# A nanobody against a lipocalin-like domain, edit by edit

The starting design is a 117-residue nanobody that lays its three binding loops, CDR1, CDR2 and CDR3, across the strands and neighbouring loops of its target, a lipocalin-like domain-containing protein. All structures and binding changes described here are computed by a model, and none is measured.

Target sequence: MRTLVTALLSAVVILASSCGKEKNDSKDRKFVSVKLDNRIFLSENPKGLIYAPDFTTGNPADEYPAMEITGKTSTGDIINFNMVAPALPFKPGTYPCSKEGNNIMIVVNSGSYPATYSSQGSTDCVITITNIDNISVEGTFSGTVKDLSGTGTKTIRNGAFRAIITLIARP

Starting design: EVQLVESGGGLVQPGRSLTLSCAASGSTSRTIFTGWYRQAPGKQRELVAAIFPDGDLYADSVKGRFTISRDNAKNSIYLQMNSLRPEDTALYYCARGDGFKSNSFYWGQGTQVTVSS

In silico complex, binder last:
Amino acid sequence: MRTLVTALLSAVVILASSCGKEKNDSKDRKFVSVKLDNRIFLSENPKGLIYAPDFTTGNPADEYPAMEITGKTSTGDIINFNMVAPALPFKPGTYPCSKEGNNIMIVVNSGSYPATYSSQGSTDCVITITNIDNISVEGTFSGTVKDLSGTGTKTIRNGAFRAIITLIARP
Amino acid sequence: EVQLVESGGGLVQPGRSLTLSCAASGSTSRTIFTGWYRQAPGKQRELVAAIFPDGDLYADSVKGRFTISRDNAKNSIYLQMNSLRPEDTALYYCARGDGFKSNSFYWGQGTQVTVSS
Repeated sequence: MRTLVTALLSAVVILASSCGKEKNDSKDRKFVSVKLDNRIFLSENPKGLIYAPDFTTGNPADEYPAMEITGKTSTGDIINFNMVAPALPFKPGTYPCSKEGNNIMIVVNSGSYPATYSSQGSTDCVITITNIDNISVEGTFSGTVKDLSGTGTKTIRNGAFRAIITLIARP
Repeated sequence: EVQLVESGGGLVQPGRSLTLSCAASGSTSRTIFTGWYRQAPGKQRELVAAIFPDGDLYADSVKGRFTISRDNAKNSIYLQMNSLRPEDTALYYCARGDGFKSNSFYWGQGTQVTVSS
């Protein structure tokens, strides 16, 4: 990917060629976007982590790899979601929130009072990985989430993400 | 399960300070949310301050006056409340959410803060 545009034609430009980075179109853009009811949230450059399985903690949940994507909007809202797989590597597919370890949380940090929405108890919440490799992941998410401060629910529509992923040991 | 116990509430004059503490018994392998909520009489519970893996957040009404902090060694979170006002009067709750469990939001029973002359 890195040299498509550059060096060959100009031939003159190799240098900067330190990291070999080039500006890219929308396919290289990393983001989380979501419509929560009628409001749109967008996070640039979200953080993607894959936690390796750890059999030494005594907690069965740590024995499966987990992926966490976290985005923060310019107004301070948080979009966080998690997925669990039976083994590495993670694969394209469906990760329903009804399965323990798959979940969505959105914290809205605007308006008169902030609110936390969670997929806890949701029967229609799903996260889908559409493409993944050793460097990045992309996919979609949707479903109903509930307000942890009150009794209301909201609907996630058009959830989409593309994130750089890093494999790490569990903390 | 995890239990959360708040302390540090009380009656205090306007302009003064209080520190609330929330101690957790038990441990989780990864916490994605810890925070303070409050509920004033006749009002809905509102988020006051929270700590997330990638930062913290404050309600506008407390920004600059309140500071949330965490001591992982003591499995505790704190809310430092400065320049208290009568409208800060409320029952203050701590909450914790685990990233690996969809139904693992835990709440304490609350500690009362009353700000009056």

Numbering runs sequentially along each chain, without an antibody scheme. The binder's Phe33, Phe52 and Phe105 gather around target Met105, and Phe52 also reaches target Ile78 and Val107. Beside this hydrophobic patch, binder Arg30 and Asp54 form salt bridges with target Glu68 and Lys47, respectively.

## Arg30 and the CDR3 phenylalanines

Trial 1 combines R30K and F100V. Besides its salt bridge, binder Arg30 rests against target Tyr51 and hydrogen-bonds to Asn82, while binder Phe100 lies against target Ala66 and Arg170. The variant ranks far worse than the start. It cannot be placed reliably on the target, so no contacts explain the drop.

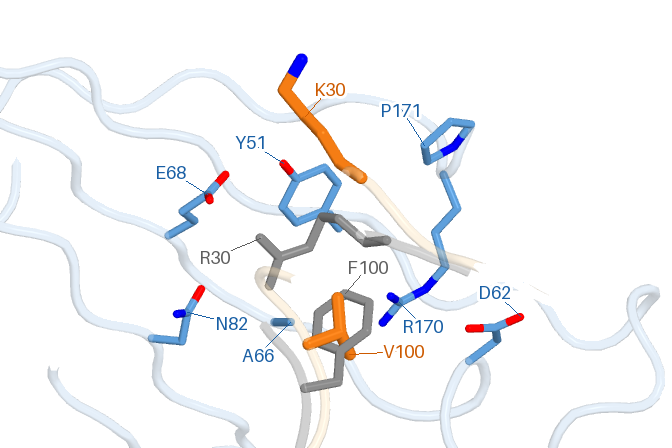
F100V and R30K near target Tyr51, Ala66, Glu68 and Arg170, with old side chains in gray, new ones in orange and target residues in blue. Here and below, any dashes link polar atoms that lie close in one sampled model; the text goes by what most predictions agree on, which may be fewer bonds.

Trial 2 makes Y58G and F105M. Binder Tyr58 only grazes target Asn109, whereas Phe105 sits against target Met105 and Leu148. The predicted effect is negative, and the binding position is uncertain. Losing two aromatic rings may cost packing, though the edits cannot be judged separately.

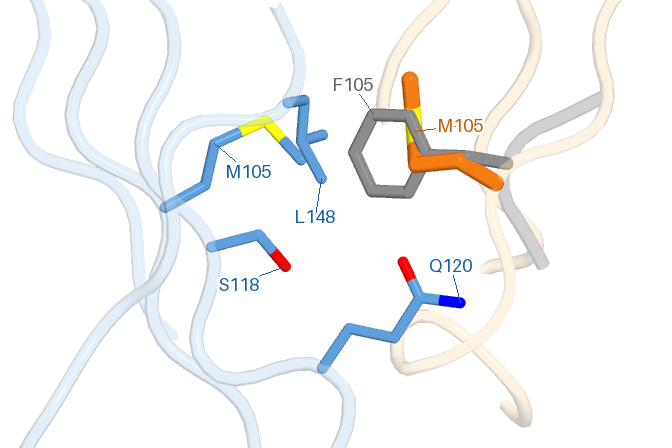
F105M beside target Met105, Gln120 and Leu148.

Trial 3 pairs R30Y, replacing the partner of target Glu68, with S104R, at a serine that brushes target Gln120. This is expected to be a weaker binder than the start. No dependable arrangement emerges, but a neutral tyrosine could not keep the salt bridge, which may contribute.

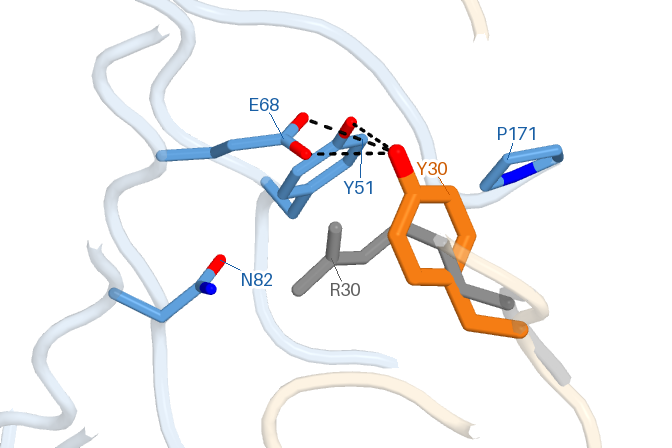
R30Y among target Tyr51, Glu68, Asn82 and Pro171.

Trial 4 makes L57T, where leucine leans on target Asn109, and F100G, which removes the ring touching target Ala66 and Arg170. It ranks far better, and both edits are carried forward.

The nanobody shifts on the target. Its Thr57 hydrogen-bonds to target Asn109 and the backbone of Gly76, and its Gly100 backbone bonds to target Asn82. Binder Thr28 now reaches target Asn59, and binder Ile32 meets Glu68 and Asn82, although Arg30 gives up its bond to Asn82. Shedding a bulky ring may let the loops settle while threonine satisfies polar neighbours, but neither edit is tested alone.

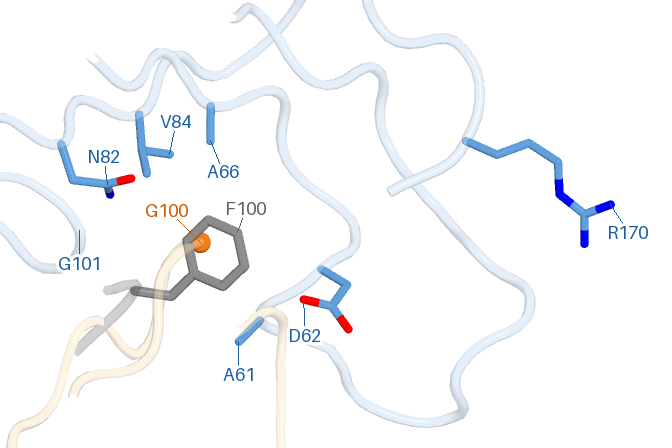
F100G with target Ala66, Asn82, Val84 and Arg170.

## Charged side chains in CDR2 and CDR3

Trial 5 introduces D54W and D56Q. In the best design so far, Asp54 lies against target Lys47 and Thr70, and the backbone of Asp56 bonds to target Lys72. The predicted effect is strongly negative, with no trustworthy placement. Removing two negative charges near lysines while adding a large ring could be responsible.

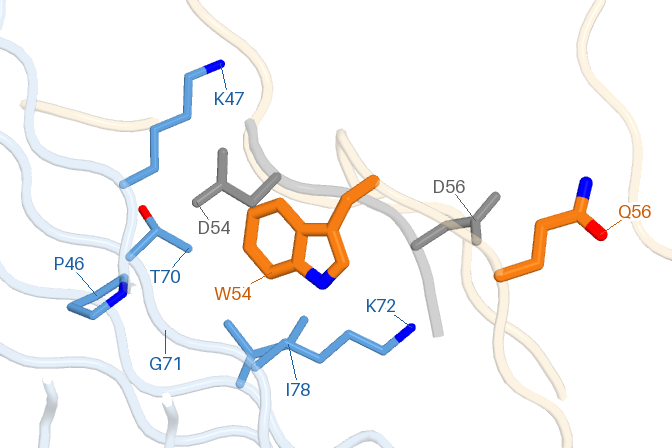
D54W and D56Q near target Lys47, Thr70 and Lys72.

Trial 6 makes F33E and K101R. Binder Phe33 touches target Met105. Binder Lys101 lies along target Ala61, Tyr64 and Glu100, with backbone bonds to Ala61 and Gly101. The pair ranks worse. Glu33 still meets Met105, but Arg101 keeps only the packing against Ala61. A charge probably suits the methionine poorly, and arginine may fit less well, despite new backbone bonds nearby.

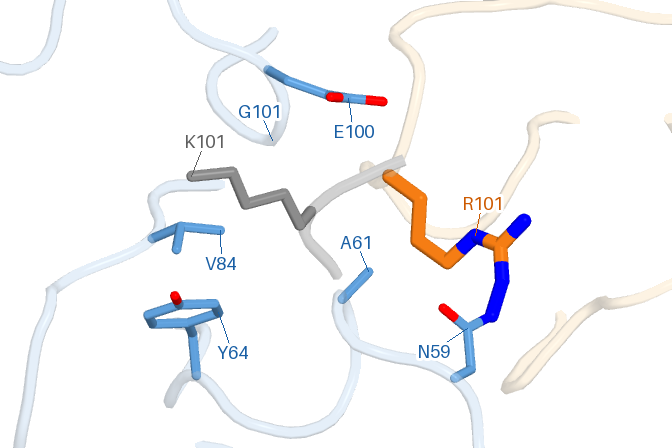
K101R beside target Ala61, Tyr64, Glu100 and Gly101.

## Around target Tyr51 and Glu68

Trial 7 tests R30Y alone, at an arginine that now touches target Tyr51 and Pro171 and pairs with Glu68. A much weaker binder is expected. Tyrosine keeps the Tyr51 contact but loses the salt bridge, and binder Phe52 slips off target Met105. Aromatic packing apparently cannot replace what arginine supplies.

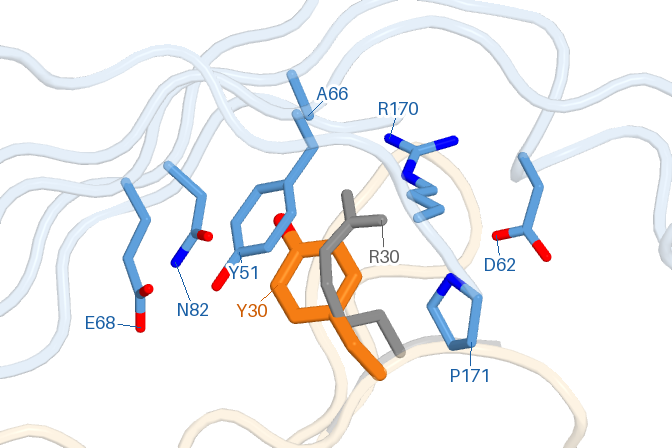
R30Y with target Tyr51, Asp62, Glu68 and Pro171.

Trial 8 combines R30Y with F52L, at a ring spanning target Thr70, Ile78, Asn80, Met105 and Val107. It ranks far worse than the best design so far. Tyr30 moves to target Ala66 and Arg170, while Leu52 reaches Thr70, Lys72 and Ile78 but misses Met105 and Val107. Since R30Y is already costly alone, the leucine's share is unclear.

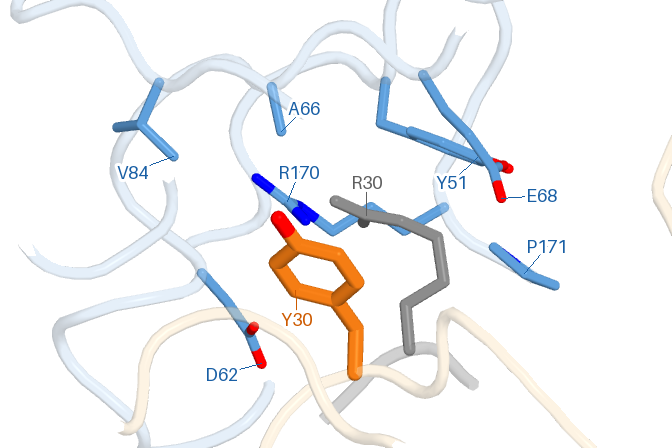
R30Y near target Tyr51, Ala66, Glu68 and Arg170.

In trial 9, S29N replaces a serine that skims target Asn59, Ala61 and Asp62. The predicted effect is negative. Asn29 settles against Ala61, and binder Lys101 loses its backbone bond to that same residue. The larger side chain may displace a more useful contact.

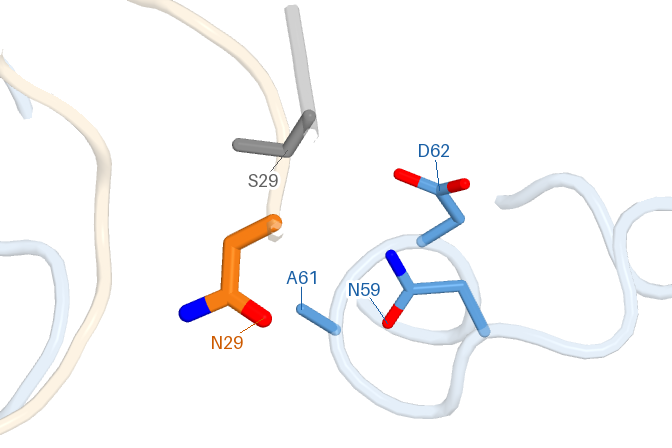
S29N beside target Asn59, Ala61 and Asp62.

Trial 10 makes P53T, at a CDR2 proline that hardly reaches target Glu68 and Thr70. It ranks better and becomes the best design so far. Thr53 hydrogen-bonds to Glu68, and in CDR3 the backbone bond to target Gly101 passes from Lys101 to Ser102. The likely benefit is that threonine offers the glutamate a hydrogen-bond donor, which proline lacks.

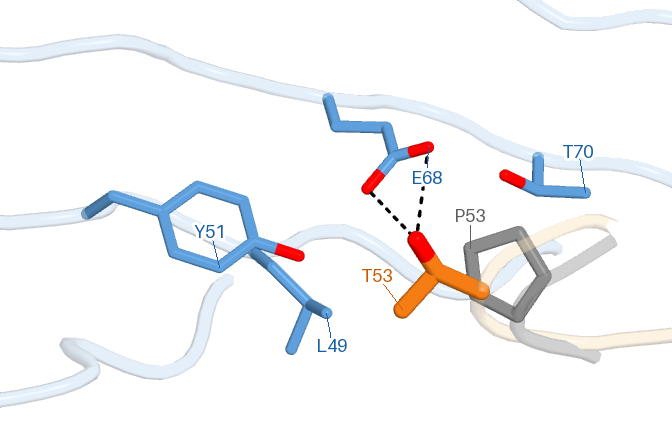
P53T among target Leu49, Tyr51, Glu68 and Thr70.

Trial 11 joins R30L with N103R. Binder Arg30 contacts target Tyr51, Asp62 and Glu68, while binder Asn103 touches target Glu100 and bonds to the backbone of Gly101. The variant is expected to be a weaker binder. Leu30 lies against Tyr51 and Pro171 without a salt bridge, and Arg103 scarcely meets Glu100. Both positions lose polar contacts, and either loss could matter.

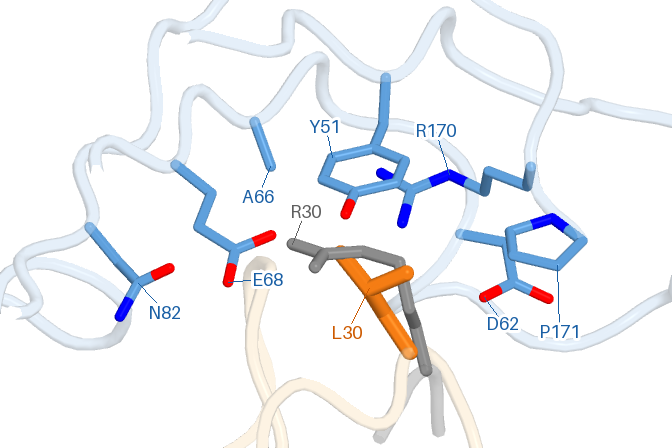
R30L with target Tyr51, Asp62, Glu68 and Pro171.

## The CDR2 turn and the strands beneath it

Trial 12 makes D54V, at the aspartate resting against target Lys47. The ranking is essentially unchanged, and the edit is not kept. Valine touches both Lys47 and Thr70, suggesting that a compact side chain can serve here without a charge.

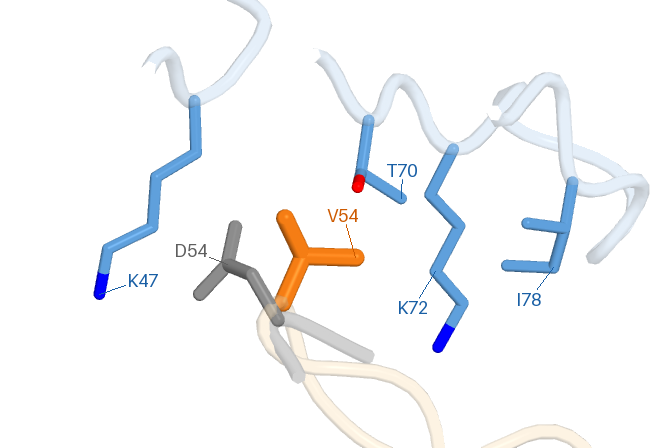
D54V near target Lys47 and Thr70.

Trial 13 brings I32Y and G55A. Binder Ile32 sits against target Asn82, and Gly55 makes only a glancing contact with target Ile78. The predicted effect is positive, so both edits are carried forward. Tyr32 stays on Asn82, while Ala55 nestles against target Lys72 and Ile78. Its methyl group may fill a small gap, though the larger tyrosine could also contribute.

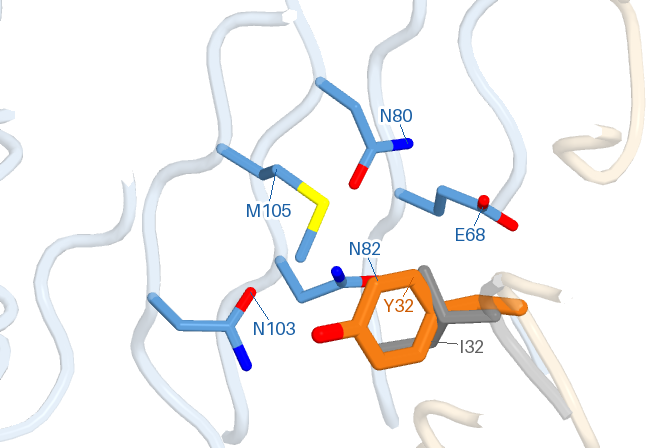
I32Y among target Glu68, Asn80, Asn82 and Met105.

In trial 14, T53K replaces the threonine bonded to target Glu68. It ranks about level with the best design so far, and threonine stays. Lys53 lies against target Leu49 instead of pairing with the glutamate. That packing, with a restored bond from binder Asn103 to target Gly101, may offset the lost hydrogen bond.

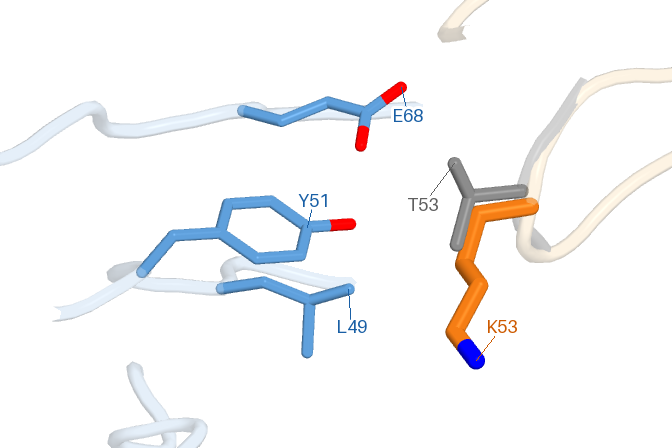
T53K beside target Leu49, Tyr51 and Glu68.

Trial 15 makes D56N, where aspartate holds target Lys72 through a backbone hydrogen bond and a salt bridge. The predicted effect is neutral, and aspartate is retained. Asn56 keeps only the backbone bond, so the charge pair seems to add little.

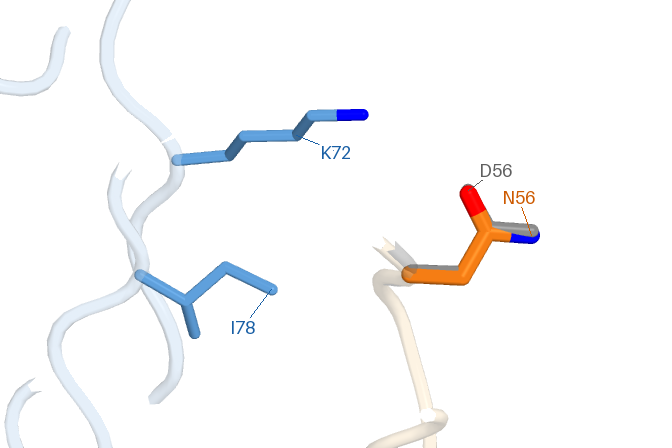
D56N next to target Lys72 and Ile78.

## The whole interface

The best design overall comes from trial 13. It carries I32Y, P53T, G55A, L57T and F100G, has a confidently predicted interface, and is expected to be a much stronger binder than the start.

Final design: EVQLVESGGGLVQPGRSLTLSCAASGSTSRTYFTGWYRQAPGKQRELVAAIFTDADTYADSVKGRFTISRDNAKNSIYLQMNSLRPEDTALYYCARGDGGKSNSFYWGQGTQVTVSS

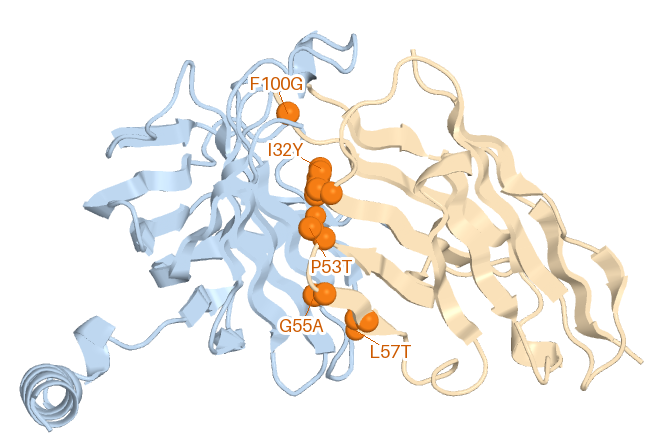
The final complex, with the target in pale blue, the binder in pale orange and side chains that differ from the start as orange spheres.

The predictions favor arginine at binder position 30, where it can lie against target Tyr51 and pair with Glu68. Every variant replacing it ranks worse, although only tyrosine is tested alone. They also favor keeping binder Phe33, Phe52 and Phe105 around target Met105, and Lys101 along target Ala61 and Tyr64, though that evidence comes from paired edits.

Around this core, the preferred side chains are mostly small: threonines at binder positions 53 and 57 for hydrogen bonds, alanine at 55 against target Ile78, and glycine at 100. Tyrosine at 32 covers target Asn82. Positions 53, 54 and 56 allow some freedom, accepting lysine, valine and asparagine, respectively, one at a time.

The predictions disfavor enlarging binder Ser29 to asparagine, combining tryptophan at 54 with glutamine at 56, and variants that trade the central phenylalanines for smaller or charged residues.